A cysteine sat at the heart of this site, on a strand that paired with the nanobody's CDR3 loop, and three residues of that loop met it. The target was a DRBM domain-containing protein from Weeksellaceae.

Target sequence: MVADIEQLKQTIQAKGFRVEHYESPMQFNIIVQTKTGDHCFGEIFTGCNVNERIIIKNRACEKLKELIKQN

Starting nanobody: QVQLQESGGGLVQAGGSLRLSCAGSGRTFSLYNIAWFRQAPGKEREFVSSISSSGRATVYRDSVKGRFTIARDNAANAVYLQMNSLKPEDTAVYYCAAWRPADTRIYWGQGTQVTVSS

Modelled complex:
């Protein structure tokens, strides 16, 4: 799931959407600019361990897949 | 829904300081994470700094860490970016943006120009 982020970004770009990816030890955020509006998927981490960060990233990826299906 | 308005930009000499404000309207502003982005002419928009809804977590791009400070005052529905030791490469239009985990939409302000002359 998390390992597929680059493939997911390529899919988004192929649909003509602009994608921005902001990732560090303190945050994971992806912004997608679509014709219907801009969307942000992710969070600023507050005391998260590695497993919690993975869960947050996987949830964001699932929401990105839903955006792709609806656009 | 939240509406955002930036202010505090202007022309300043290198080494100077500016304080940007991001004023939020709407009753749920305190639930939003707030970030500052900037965009210079002919360049991609870039992340500058962010602050969590509670104000307890902050993030900075490496090139501004130690020079810029983000803070929020939820009673005032505002987020501030204190910019010290400004450099010509900080010249850009600065935008604030708001998002929350329960809502995928991100809301943008209209931007405020910062120009740092050498």

The structures and binding effects here were all model predictions, and experiments might tell a different story. Numbering ran sequentially along each chain, without an antibody scheme. Each mutant was built on the best design so far, the baseline, and compared with it.

## Mutant 1: R105G

The binder's Arg105, in CDR3, rested against target His39. The R105G mutation was predicted to hurt binding. No reliable pose emerged, perhaps because glycine removed that packing and loosened the loop.

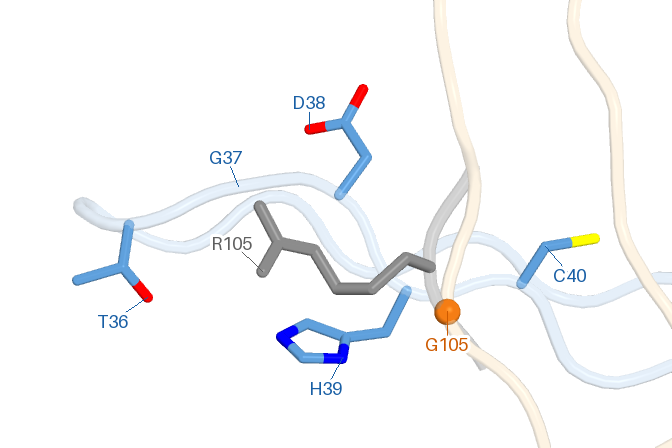
R105G near target His39, with the old side chain in gray, the new residue in orange and target residues in blue. Each close-up shows one of several predicted models, with close polar atoms joined by dashes; only those that persist from model to model count as bonds in the text.

## Mutant 2: W99Y, T104G, I106M

In CDR3, Trp99 touched target Asn29, Cys40 and Ile44, while Thr104 and Ile106 made backbone hydrogen bonds with target Cys40 and Asp38. This triple mutant performed worse than the baseline in the predictions. Its placement was uncertain, and no single mutation could be blamed.

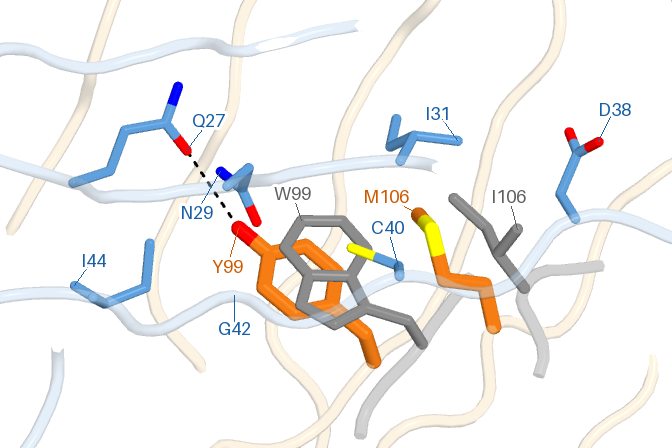
W99Y and I106M among target Asn29, Ile31, Cys40 and Ile44.

## Mutant 3: S50Y

Ser50, in CDR2, only grazed target Gln27 and Ile44. With tyrosine there, the predicted hold on the target was looser. No convincing complex formed, and the ring may have been too large for the space.

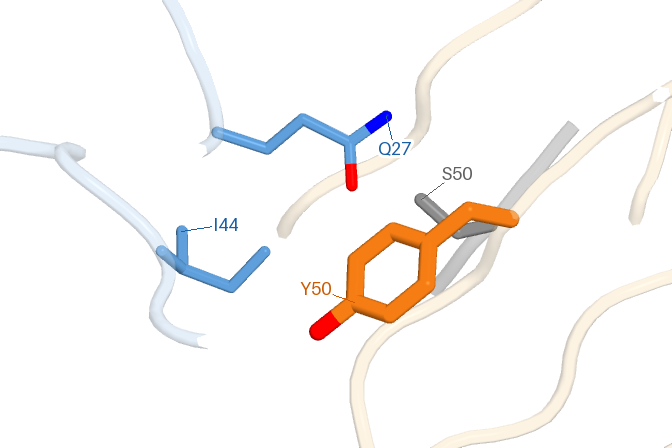
S50Y beside target Gln27 and Ile44.

## Mutant 4: S52F

Ser52, also in CDR2, just reached target Ile44. Once phenylalanine replaced it, the nanobody was expected to bind more loosely. The pose was unresolved, but a large, wholly nonpolar ring may have fitted poorly.

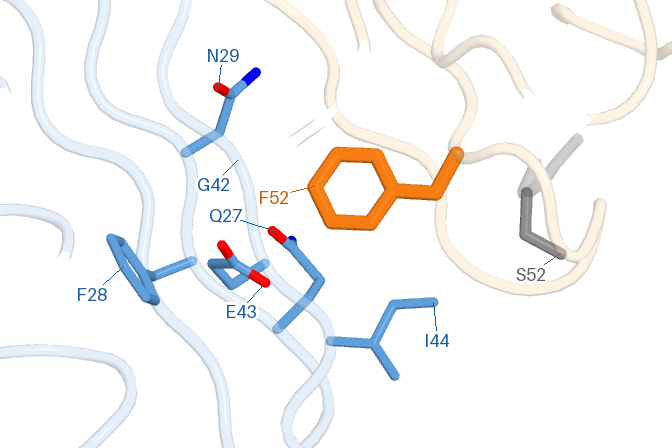
S52F near target Asn29, Glu43 and Ile44.

## Mutant 5: W99Y

The binder's Trp99 hydrogen-bonded to target Asn29 and lay against Cys40 and Ile44. On its own, W99Y hurt predicted binding. There was no dependable pose, though tyrosine probably could not match the reach of tryptophan's double ring.

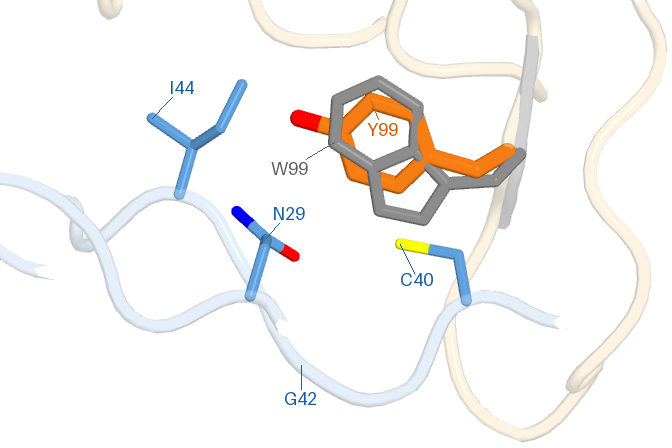
W99Y laid onto the earlier design's pose, with target Asn29, Cys40 and Ile44.

## Mutant 6: I106Y

The binder's Ile106 nestled among target Ile31, Asp38, His39 and Cys40. The tyrosine mutant was computed to perform worse than the baseline. It could not be placed with confidence, and a rigid ring may have crowded the paired strands.

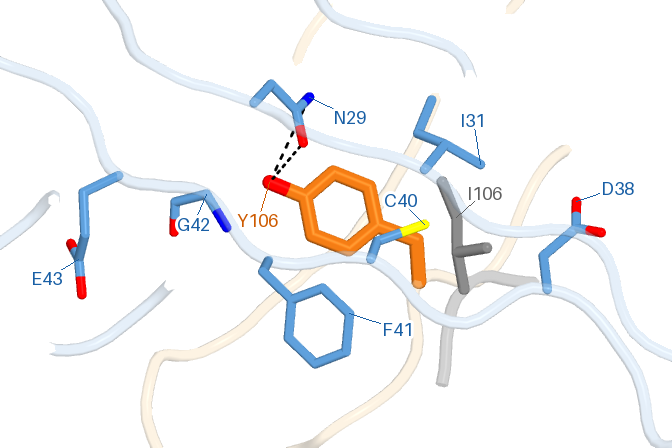
I106Y with target Ile31, Asp38 and Cys40.

## Mutant 7: I106M

The same Ile106, against target Ile31 and the Asp38 to Cys40 stretch, became methionine. The predicted hold was tighter, and this mutant became the baseline.

Met106 kept those contacts and the backbone bond to Asp38. Elsewhere, binder Arg45 gained a salt bridge to target Asp38, while binder Phe47 and Arg105 stopped packing against Gln27 and His39, respectively. A flexible, unbranched side chain may have let the surfaces settle together better.

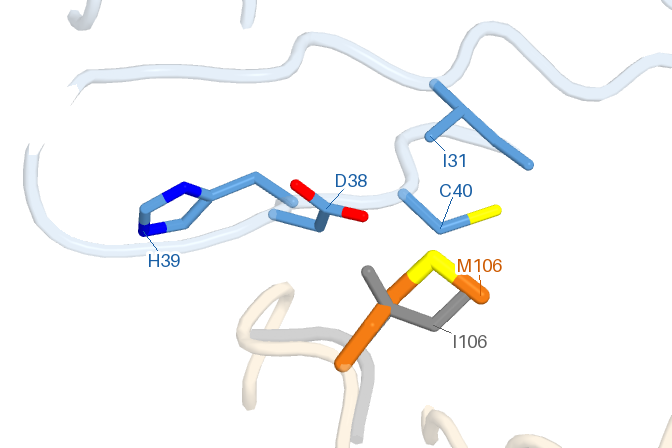
I106M among target Ile31, Asp38, His39 and Cys40.

## Mutant 8: R105P

The binder's Arg105 now hydrogen-bonded to the backbone of target Thr36. With proline in its place, the nanobody was predicted to bind as before, so the baseline stood.

Pro105 only brushed target Asp38 and His39, and binder Met106 lost its packing against His39. Proline's rigidity may have offset these losses.

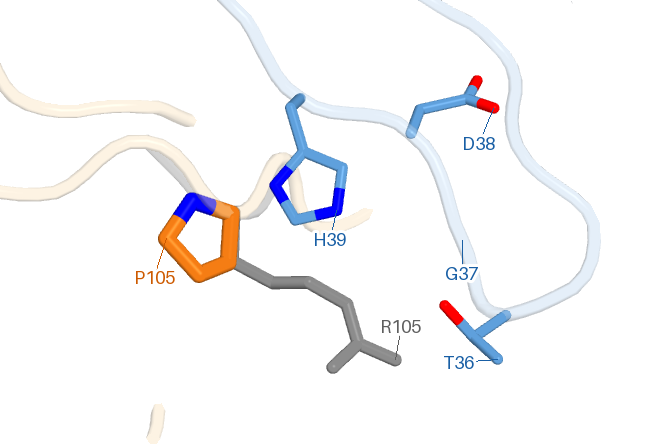
R105P near target Thr36, Asp38 and His39.

## Mutant 9: R105T

Threonine next replaced Arg105, the binder's link to target Thr36. The mutation was predicted to hurt binding badly. No trustworthy pose resulted, possibly because threonine offered neither arginine's reach nor proline's constraint.

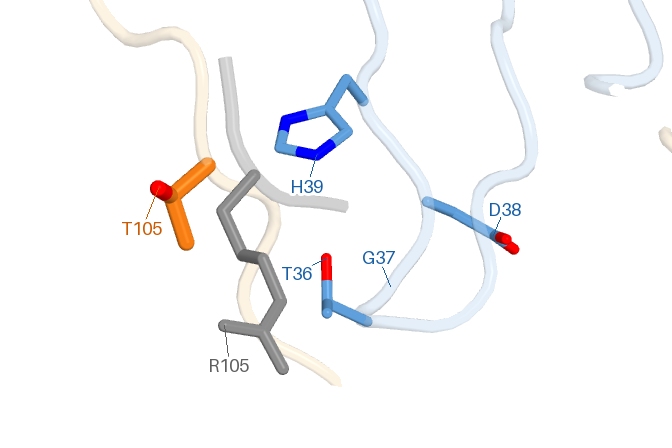
R105T alongside target Thr36 through His39.

## Mutant 10: V59F

Val59, in CDR2, leaned on target Met26 and Gln27. The phenylalanine mutant performed far worse than the baseline in the predictions. Its binding position was unclear, and the ring plausibly overfilled a spot that suited valine.

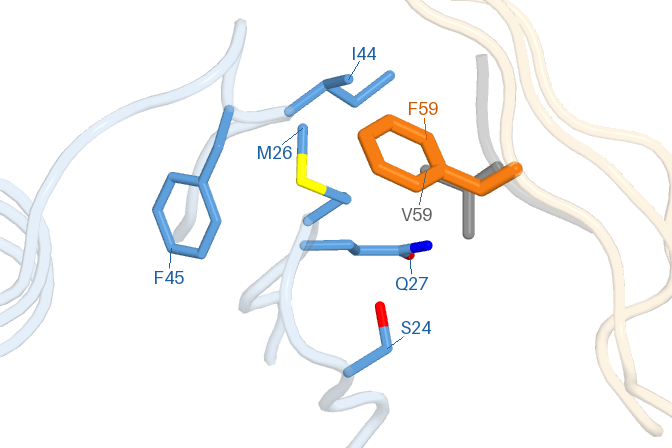
V59F near target Met26, Gln27 and Ile44.

## Mutant 11: S52H

The binder's Ser52, in faint contact with target Ile44 and Thr46, became histidine. The predicted hold was much tighter, and S52H joined the baseline.

His52 packed against both residues, apparently filling space that serine had left empty. Its smaller, polar ring may have suited this partly polar patch better than phenylalanine, although that was tried on an earlier baseline.

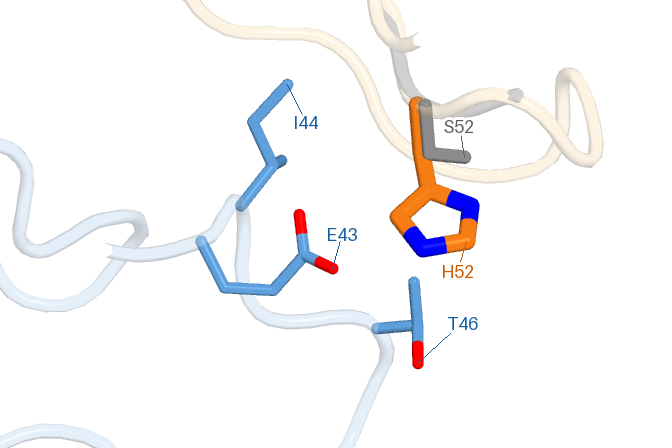
S52H beside target Glu43, Ile44 and Thr46.

## Mutant 12: S50K

The binder's Ser50 still skimmed target Gln27 and Ile44. Once it became lysine, the nanobody was expected to bind far more loosely. No credible pose emerged. As with tyrosine, size was a likely problem, perhaps compounded by burying a charge.

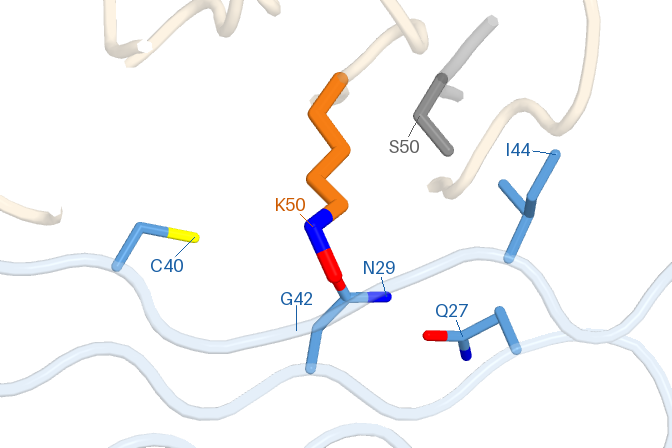
S50K with target Gln27, Asn29 and Ile44.

## Mutant 13: W99Y

On the updated baseline, binder Trp99 still covered target Asn29, Cys40 and Ile44. This time W99Y severely hurt predicted binding. The complex was again uncertain, suggesting that gains elsewhere had not made the larger ring dispensable.

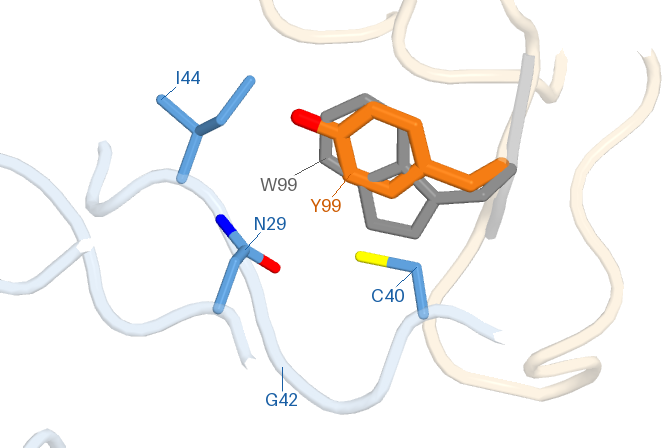
W99Y superimposed on the earlier design's pose, near target Asn29, Cys40 and Ile44.

## Mutant 14: S50G, A57S, R105Y

In CDR2, Ser50 lightly touched target Gln27 and Ile44, and Ala57 sat against Thr46. In CDR3, Arg105 bonded to target Thr36. The triple mutant was predicted to outperform the baseline, and all three mutations were carried forward.

Gly50 only grazed Ile44. Ser57 kept the Thr46 contact and added a hydrogen bond to the backbone of target Phe45. Tyr105 lay against target His39, and binder Trp99 gained a hydrogen bond to the Gly42 backbone. The new hydrogen bonds and aromatic packing could each have helped, but the mutations were not tested separately.

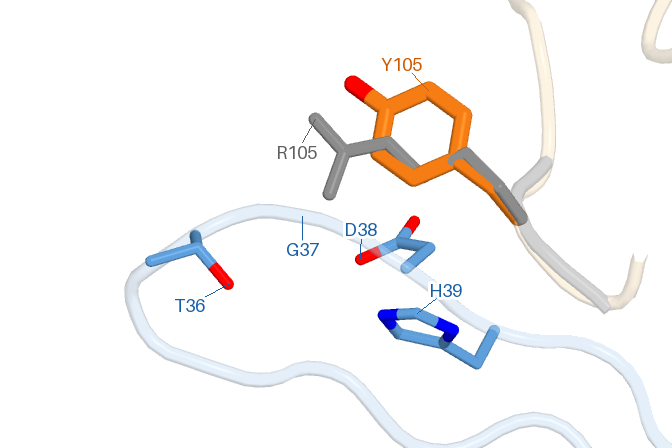
R105Y near target Thr36, Asp38 and His39.

## Mutant 15: I51V

Ile51, in CDR2, had only marginal contact with target Ile44. The I51V mutation was neutral for predicted binding and was not kept. Val51 was just as peripheral, so losing one carbon probably mattered little.

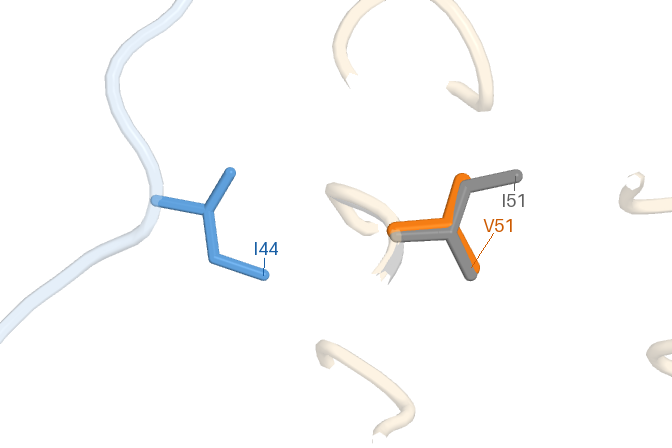
I51V beside target Ile44.

## Mutant 16: S57N, T58V, P101V

The binder's Ser57 contacted target Phe45 and Thr46, and its Thr58 brushed Met26. Its Pro101 rested on target Glu43 and bonded through the backbone to Lys63. This mutant was computed to perform worse than the baseline.

Asn57 kept the Phe45 backbone bond but shifted its packing from Thr46 to Phe45, while Val58 still scarcely reached Met26. Val101 lost both of proline's interactions, a plausible cost that could not be isolated here.

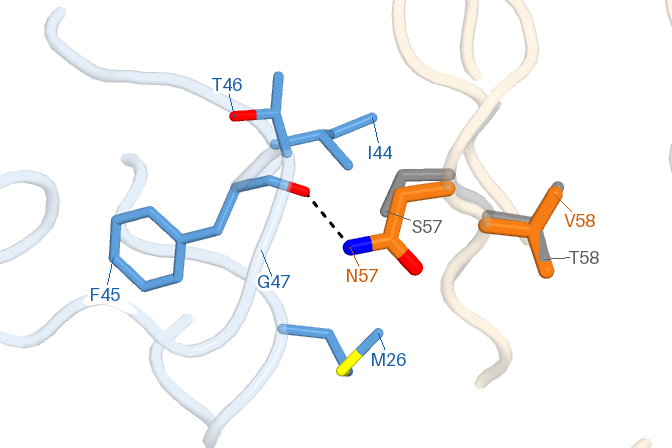
S57N and T58V with target Met26, Phe45 and Thr46.

## Mutant 17: W99E, P101F, T104N

Along CDR3, Trp99 hydrogen-bonded to target Asn29 and Gly42, Pro101 met Glu43 and Lys63, and Thr104 engaged His39, Cys40 and Phe41. With all three replaced, the predicted hold was far looser. No firm pose remained. Putting a charge where tryptophan had covered nonpolar surface was one possible cause among several.

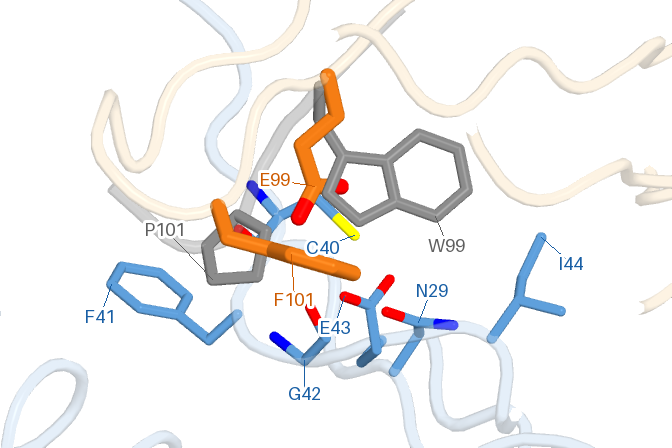
W99E and P101F laid onto the earlier design's pose, near target Asn29, Cys40, Glu43 and Ile44.

## Mutant 18: A102P

Ala102, in CDR3, hardly reached target Lys63. Once it became proline, the nanobody was expected to bind about as before, and the baseline stayed.

Pro102 made a backbone hydrogen bond to Lys63, but binder Trp99 lost its contacts with target Asn29 and its bond to Gly42. The gain and losses may have cancelled.

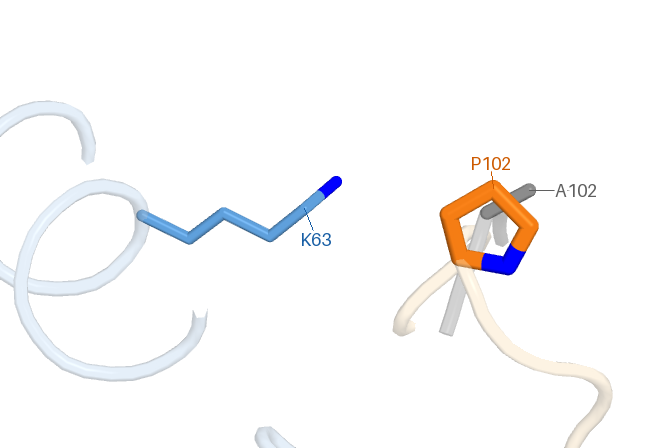
A102P beside target Lys63.

## Mutant 19: Y105S

The binder's Tyr105 lay against target His39. The Y105S mutation was predicted to hurt binding greatly.

Ser105 merely skimmed target Asp38 and His39. Binder Met106 also lost its His39 packing, although binder Trp108 gained packing against Asp38. The tyrosine ring probably supported this whole stretch, and serine lacked proline's rigidity to compensate.

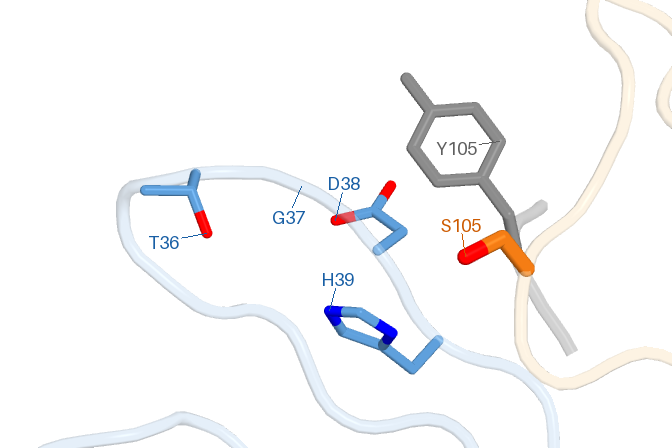
Y105S near target Asp38 and His39.

## What this target wanted

The best design was mutant 14, which carried S50G, S52H, A57S, R105Y and I106M and was predicted to bind far better than the starting nanobody.

Final sequence: QVQLQESGGGLVQAGGSLRLSCAGSGRTFSLYNIAWFRQAPGKEREFVSGIHSSGRSTVYRDSVKGRFTIARDNAANAVYLQMNSLKPEDTAVYYCAAWRPADTYMYWGQGTQVTVSS

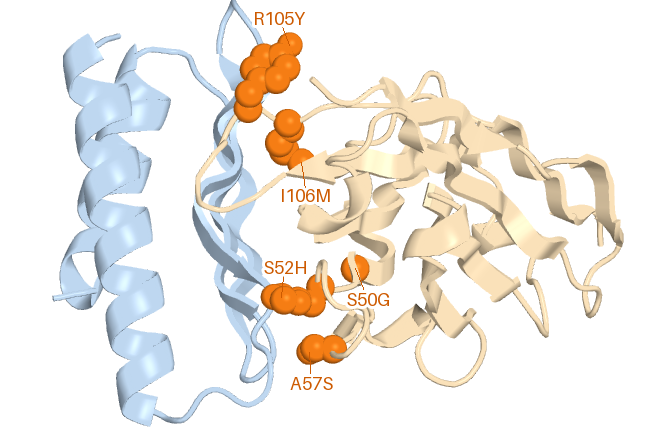
The final complex, with the target in pale blue, the binder in pale orange and side chains that differ from the start as orange spheres.

The predictions favored a CDR3 paired with the target's strand, through backbone bonds from Thr104 and Met106 to target Cys40 and Asp38. They preferred tryptophan at binder position 99, spanning target Asn29, Cys40 and Ile44, and flexible, nonpolar methionine at 106. An aromatic ring at 105 suited target His39, while Pro101 contacted target Glu43 and Lys63.

Around target Ile44 and Thr46, the favored CDR2 had a compact polar ring at 52, a small residue at 50 and valine at 59. Serine at 57 added a hydrogen bond, though its own contribution was unproven. Among unmutated binder positions, Asn33 bonded to target Glu43, Phe37 and Phe47 covered Tyr22, and Glu44 and Arg45 supplied salt bridges.

The predictions disfavored bulk at binder positions 50 and 59, phenylalanine at 52, tyrosine at 99 or 106, and glycine, serine or threonine at 105.